User: Which surface of the target does this nanobody cover? The target is RNA polymerase subunit sigma-70 from Alphaproteobacteria.

Target sequence: MTGRIAKSPPAGRLYDELLVTLVQAGDRRAGERLAARWQPRLARTARRLLGDDEAALGVVQEAWLSILRGIGSLRDPSRFAPWAFGILRRRCADHIRKAQSARRHSGECTQEPIVAAMADEALAIREAFAALPADQRLAAQLFFVEGLTLAEIAEVQEVPVGTAKTRLFHARRKLKAALIGDDT

Starting nanobody: EVQLVESGGGLVQPGRSLTLSCAASGFTPGLVEEGWYRQAPGKQRELVALIVNWVTNYADSVKGRFTISRDNAKNSIYLQMNSLRPEDTALYYCAKADISRSGPDGLEYDYWGQGTQVTVSS

In silico complex, binder last:
């Protein structure tokens, strides 16, 4: 019987802690290195949540401003990952609320599929994630793609660990059905 | 002590361009936010553009026309203003805030320049 999938520690977690400490001290090169490492992670997570490349880029830029303004108050550099994704989640949620308000006033279709130059497997993965409810989609993204622990995901989503576990369980079932075959 | 000196303001015709400069001298503490603000007569001061490391942000009214940049070697920031309009007429200030700074006495100061006037008039 297959056990729980153990989440591998992300490579360079300790290096990220060092970079965060240096950024807190004002080291601009550390900031550039942290950005190079984290921009792809934040961007792909935002794209997953919003389904719109342009909106995702804008939200990620807002998230970076919030991250840099708040990083001096982050007491534990090892918590940077759940802390940064928490900021991103709140910015995505704000964007979604604004987009829903605009739809009520415009009455037009405001949700369009992301058009990306991707391999067929990448498109299938994107579509499988898009079919998930938002909370399950984020939990799956954070666990399978970004390598966060259940405790960290619970922190990002501001829920008990049991709730994060349930979201991941349902997301896993739905993703398996969509990507491997319909056996659920 | 940090001093901020703006330059490059002036009188220009609509549609023209102008570059503002802000040179900083003195102590530059840790993580900083730098930016350009403007105040037109009878109005509140408003953000024009800011920069923190590589992250920039712009007021909607100037997005696409104005560009903020930083020269770390000169400890200076710049505002390139293109396609100027009469509503851009204002006193332009550069500003710097130490956003990583805290202490038991709680003093964290925003630093402001004296301002440089930009007047856009036909």
């Amino acid at each position: 019987m297959t056990g729980r999938i153990a989440k591998s520690p992300p490579a360079g977690r300790l290096y990220d802690e060092l970079l965060v400490t240096l950024v807190q001290a004002g080291d601009r090169r550390a900031g550039e290195r942290l950005a190079a490492r984290w921009q792809p992670r934040l961007a792909r997570t935002a794209r997953r949540l919003l389904g719109d490349d342009e909106a995702a880029l804008g939200v990620v830029q807002e998230a970076w401003l919030s991250i840099l303004r708040g990083i001096g108050s982050l007491r534990d550099p090892s918590r940077f990952a759940p802390w940064a994704f928490g900021i991103l989640r709140r910015r995505c949620a704000d964007h979604i609320r604004k987009a829903q308000s605009a739809r009520r006033h415009s009455g037009e279709c405001t949700q369009e599929p992301i058009v990306a130059a991707m391999a067929d497997e990448a498109l299938a993965i994107r579509e499988a994630f898009a079919a998930l409810p938002a909370d399950q989609r984020l939990a799956a993204q954070l666990f399978f793609v970004e390598g966060l622990t259940l405790a960290e995901i619970a922190e990002v989503q501001e829920v008990p660990v049991g709730t994060a576990k349930t979201r991941l369980f349902h997301a896993r079932r739905k993703l398996k059905a969509a990507l491997i075959g319909d056996d659920t | 002590e940090v001093q901020l000196v703006e330059s490059g303001g002036g009188l220009v015709q609509p549609g023209r361009s102008l570059t503002l400069s802000c040179a900083a001298s003195g102590f530059t503490p840790g993580l900083v936010e730098e930016g350009w603000y403007r105040q037109a007569p009878g109005k509140q001061r408003e953000l024009v553009a800011l920069i923190v490391n590589w992250v920039t942000n712009y007021a909607d009214s100037v997005k696409g026309r104005f560009t903020i940049s930083r020269d770390n070697a000169k400890n200076s920031i710049y505002l390139q203003m293109n396609s100027l309009r009469p509503e851009d007429t204002a006193l332009y200030y550069c500003a710097k805030a130490d956003i990583s700074r805290s202490g038991p006495d709680g003093l964290e100061y925003d630093y402001w320049g004296q301002g440089t006037q930009v007047t856009v008039s036909s």

Expert: It covers a mostly helical surface where target G31, A35, W64, L65 and L68 form a nonpolar patch, bordered by R28 and R69. The binder's CDR2 lies across the patch, while CDR1 and CDR3 meet target R69. Numbering runs sequentially along each chain, without an antibody scheme. All structures and binding effects here are computed, not measured.

User: What does E33Q do in the first round?

Expert: Predicted affinity falls sharply against the reference, meaning the best design so far. Binder E33 in CDR1 forms a salt bridge with target R69, whereas the variant cannot be placed reliably. Glutamine is similar in size but neutral, so the charge probably matters.

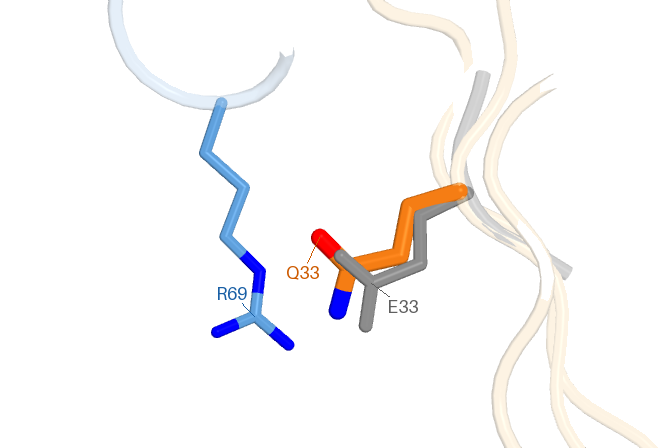
E33Q beside target R69, with the old side chain gray, the new one orange and the target blue. Each close-up shows one of several predicted models, with close polar atoms joined by dashes; some don't hold up in repeat predictions, and the text doesn't count them.

User: What about L31Y+N53D?

Expert: The pair brings a large predicted loss. Binder L31 in CDR1 grazes target V23, G26, L68 and I71, and N53 in CDR2 hydrogen-bonds to target R28. Aspartate could in principle pair with arginine, but no dependable complex emerges, and neither mutation can be singled out.

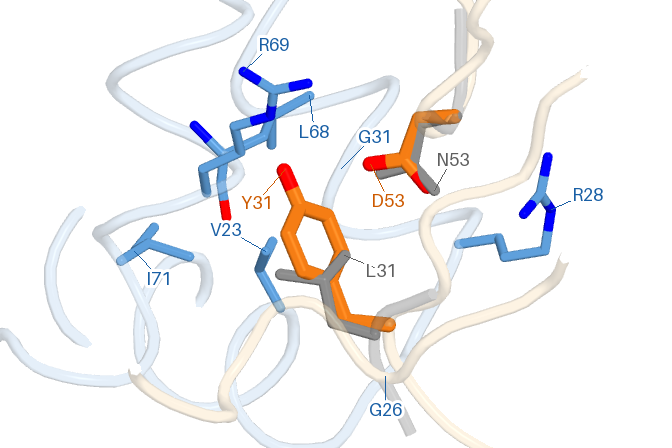
L31Y+N53D near target V23, G26, R28 and L68.

User: And W54F+T56I, both in CDR2?

Expert: Predicted affinity decreases greatly. Binder W54 rests against target G31, A35, W64 and L68, while binder T56 makes a backbone hydrogen bond to target Q61. The new contacts are uncertain. A smaller ring may cover the patch less well, though this round cannot separate the mutations.

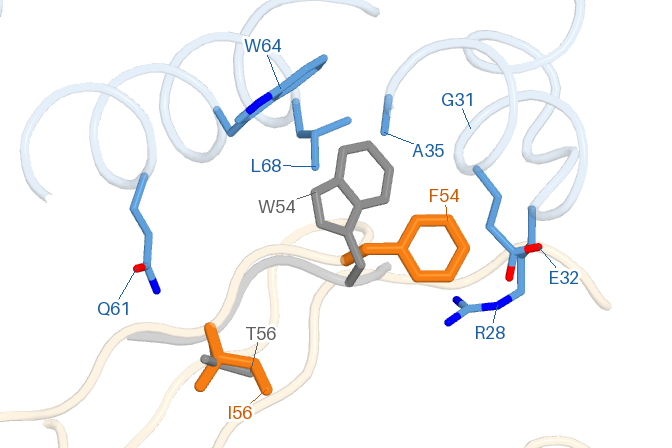
W54F+T56I with target G31, A35, Q61, W64 and L68.

User: How does V55M+I99E fare?

Expert: It is predicted to be very harmful. Binder V55 in CDR2 nestles against target W64, L65 and L68, and I99 in CDR3 leans on target R69. The variant has no trustworthy placement, so nothing supports a new salt bridge from glutamate. Either mutation could be responsible.

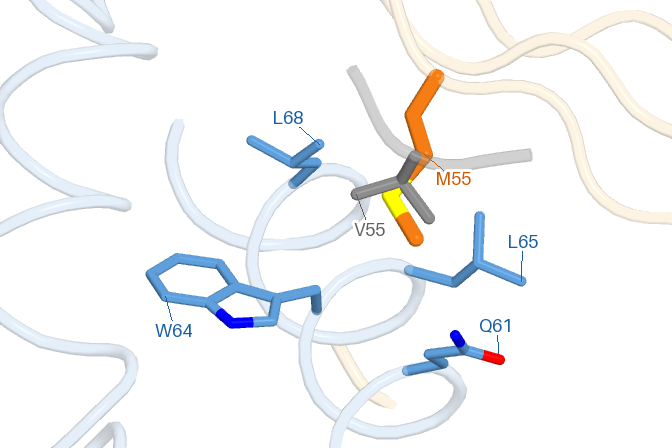
V55M beside target Q61, W64, L65 and L68.

User: What happens with L50T+N53T?

Expert: Predicted affinity falls steeply. In the reference's CDR2, L50 contacts target L65 and N53 bonds to target R28. Threonine is shorter than either and might not reach these partners, but the variant's position is too uncertain to tell.

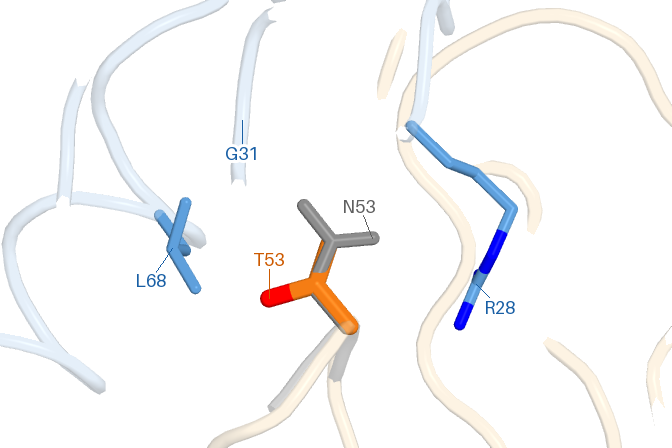
N53T near target R28, G31 and L68.

User: And L31F+N53H?

Expert: This is a predicted loss, though milder than the preceding ones. Rings replace binder L31, which only brushes the target, and N53, the partner of target R28. Without a reliable bound arrangement, the contacts do not explain the smaller penalty.

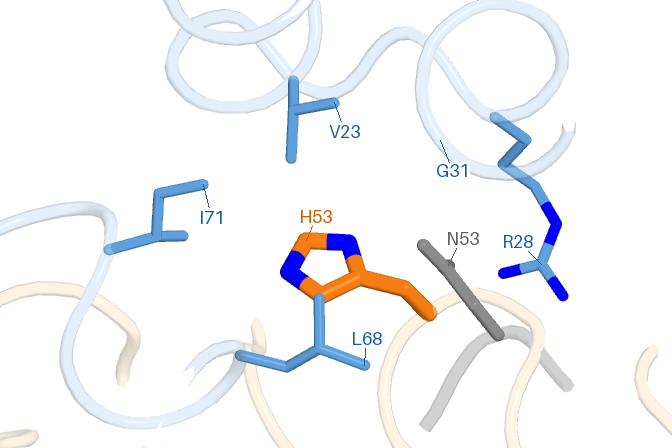
N53H among target V23, R28, G31, L68 and I71.

User: What does V55K do?

Expert: Predicted affinity decreases sharply. Binder V55 sits among target W64, L65 and L68, and the lysine variant finds no convincing fit. Burying a charge among those nonpolar side chains is probably costly.

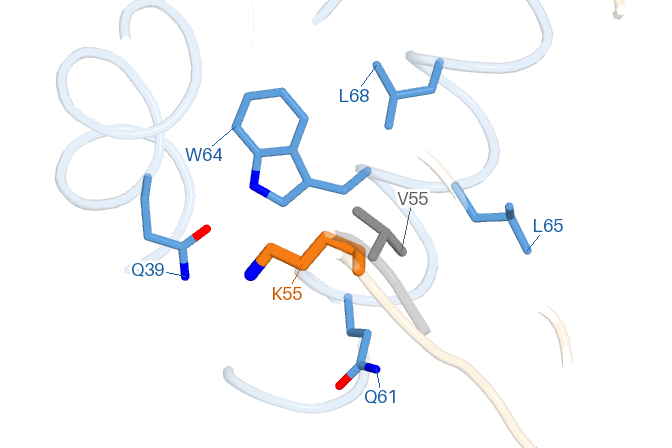
V55K with target W64, L65 and L68.

User: What about W54F by itself?

Expert: Alone, it gives a large predicted loss, so the earlier pair's result does not require T56I. The modelled complex becomes unreliable. Phenylalanine remains aromatic, but likely cannot span target G31, A35, W64 and L68 as tryptophan does, and it lacks the ring NH.

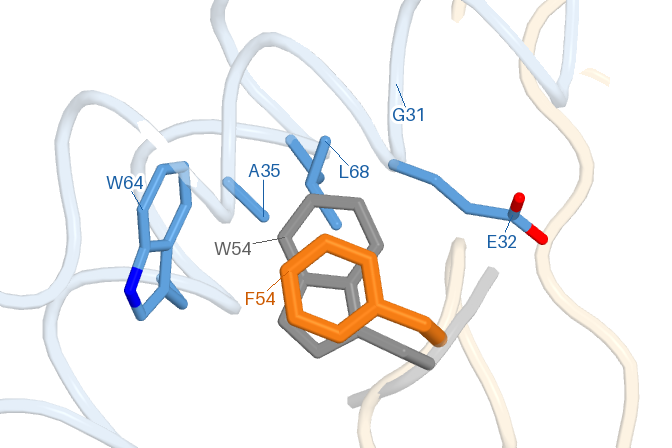
W54F beside target G31, E32, A35, W64 and L68.

User: How does I99L compare?

Expert: Predicted affinity rises, and I99L joins the reference. Both residues lie against target R69, so the contacts alone do not explain the gain. Leucine's different branching may fit the arginine's hydrocarbon stem better.

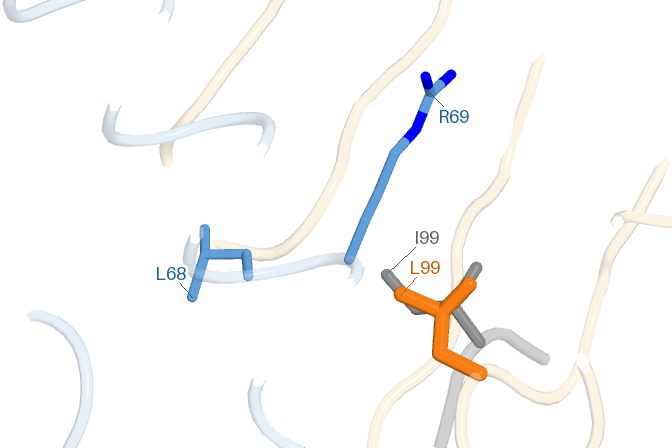
I99L next to target L68 and R69.

User: What follows from E33Y+N53W?

Expert: Together they are predicted to be strongly harmful. In the reference, binder E33 pairs with target R69, and binder N53 has a backbone hydrogen bond with target R28. The variant's contacts cannot be assigned. Losing the charge is a plausible cause, as with E33Q, though the added bulk may contribute.

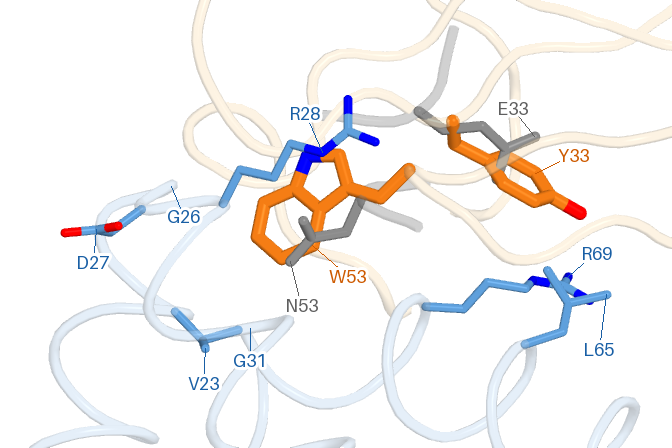
E33Y+N53W with target D27, R28, L65 and R69.

User: And S102G+G103T in CDR3?

Expert: Predicted affinity increases greatly, and both mutations enter the reference. Neither position had a steady target contact before. Now binder G102 makes a backbone hydrogen bond to target S73, and binder T103 bonds backbone to backbone with target R69.

Elsewhere, binder L31 settles against target G26, and binder N53 bonds to the backbone of target D27 and touches L68. Target R28 loses a hydrogen bond from binder N72, but also its like-charge encounter with binder framework residue R70. Moving the flexible glycine may let the loop lie differently, although neither mutation can take the credit alone.

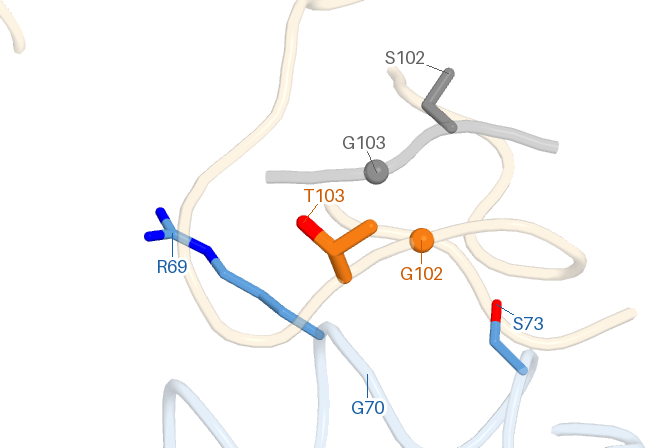
S102G+G103T beside target R69, G70 and S73.

User: What does L99Y+G102L do?

Expert: It produces a large predicted loss. Binder L99 lies along target R69 and binder G102 bonds to target S73, while the variant has no dependable placement. Tyrosine may crowd the arginine, or leucine may disfavor a backbone shape that glycine allows.

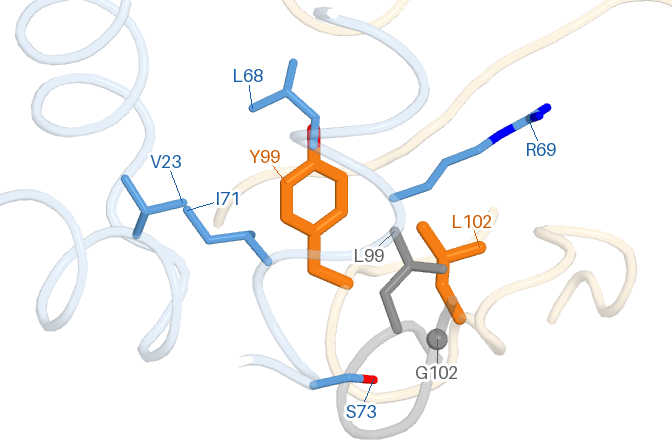
L99Y+G102L near target L68, R69, I71 and S73.

User: How about G30Y+W54D?

Expert: Predicted affinity falls a long way. Binder G30 in CDR1 skims target A25 and G26, and binder W54 covers target G31, E32, A35 and W64. The new contacts are unresolved. Replacing the large ring with an acid near target E32 is probably damaging, but G30Y may share the blame.

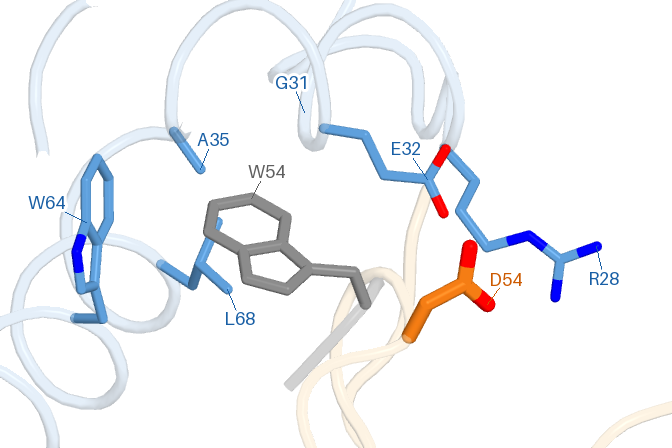
W54D with target G31, E32, A35 and W64.

User: What is the effect of V55L?

Expert: It is predicted to be helpful and is carried into the reference. Binder V55 touches target L65 and L68 at this stage, and leucine keeps both while also reaching W64. Extra length without lysine's charge seems to suit this patch.

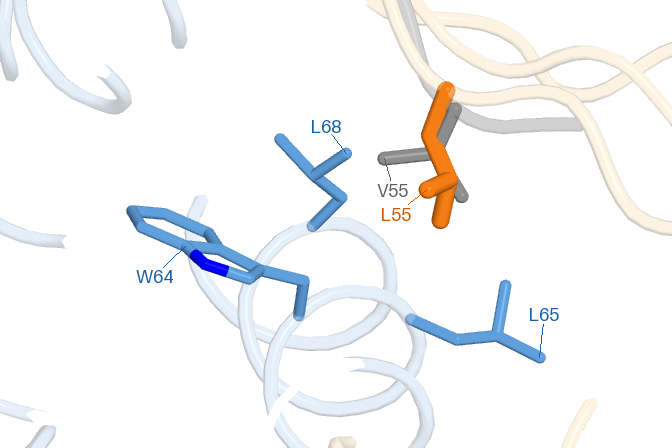
V55L beside target W64, L65 and L68.

User: And P104L?

Expert: Predicted affinity is about unchanged, so the reference keeps proline. Binder P104 in CDR3 contacts target S66, G70 and I87, with a backbone hydrogen bond to S66. Leucine retains only G70 and I87. The bonds from binder L31 to target Q24 and binder G102 to target S73 also disappear, while binder W54 gains contact with target L68. These changes may offset each other.

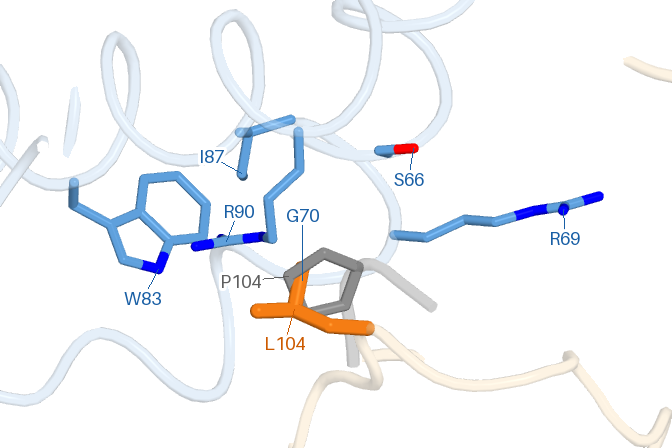
P104L near target S66, G70, W83 and I87.

User: Which design ranks highest overall?

Expert: The one carrying V55L+I99L+S102G+G103T, with a large predicted gain over the start and a confidently modelled interface.

Its sequence: EVQLVESGGGLVQPGRSLTLSCAASGFTPGLVEEGWYRQAPGKQRELVALIVNWLTNYADSVKGRFTISRDNAKNSIYLQMNSLRPEDTALYYCAKADLSRGTPDGLEYDYWGQGTQVTVSS

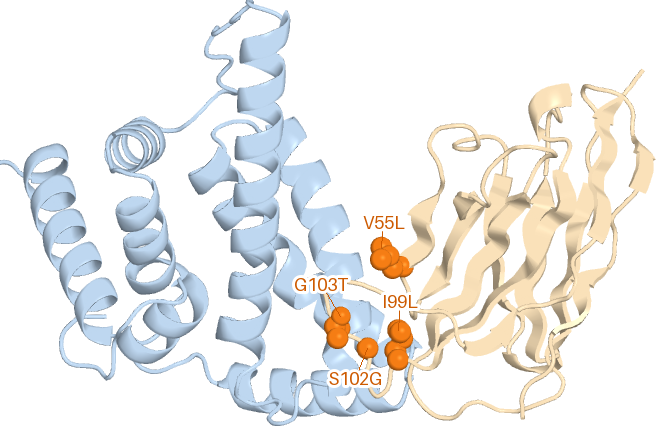
The whole final complex, with the target pale blue, the binder pale orange and side chains that differ from the start as orange spheres.

User: What does this target want from a binder?

Expert: The predictions favor a nonpolar CDR2 over target W64, L65 and L68, with tryptophan at binder position 54 and leucine at 55, supported by L50 and V52. In the final model, binder W54 and N53 also hydrogen-bond to the backbones of target G31 and D27, respectively.

Around target R69, they favor an acid at binder position 33 and leucine at 99. In CDR3, they favor G102 and T103 together, both making backbone hydrogen bonds, while position 104 tolerates proline or leucine.

They disfavor neutralizing binder position 33, shrinking the ring at 54 or placing lysine at 55. Mutations at binder positions 30, 31, 50, 53 and 56 appear only in pairs with predicted losses, so their individual preferences remain uncertain.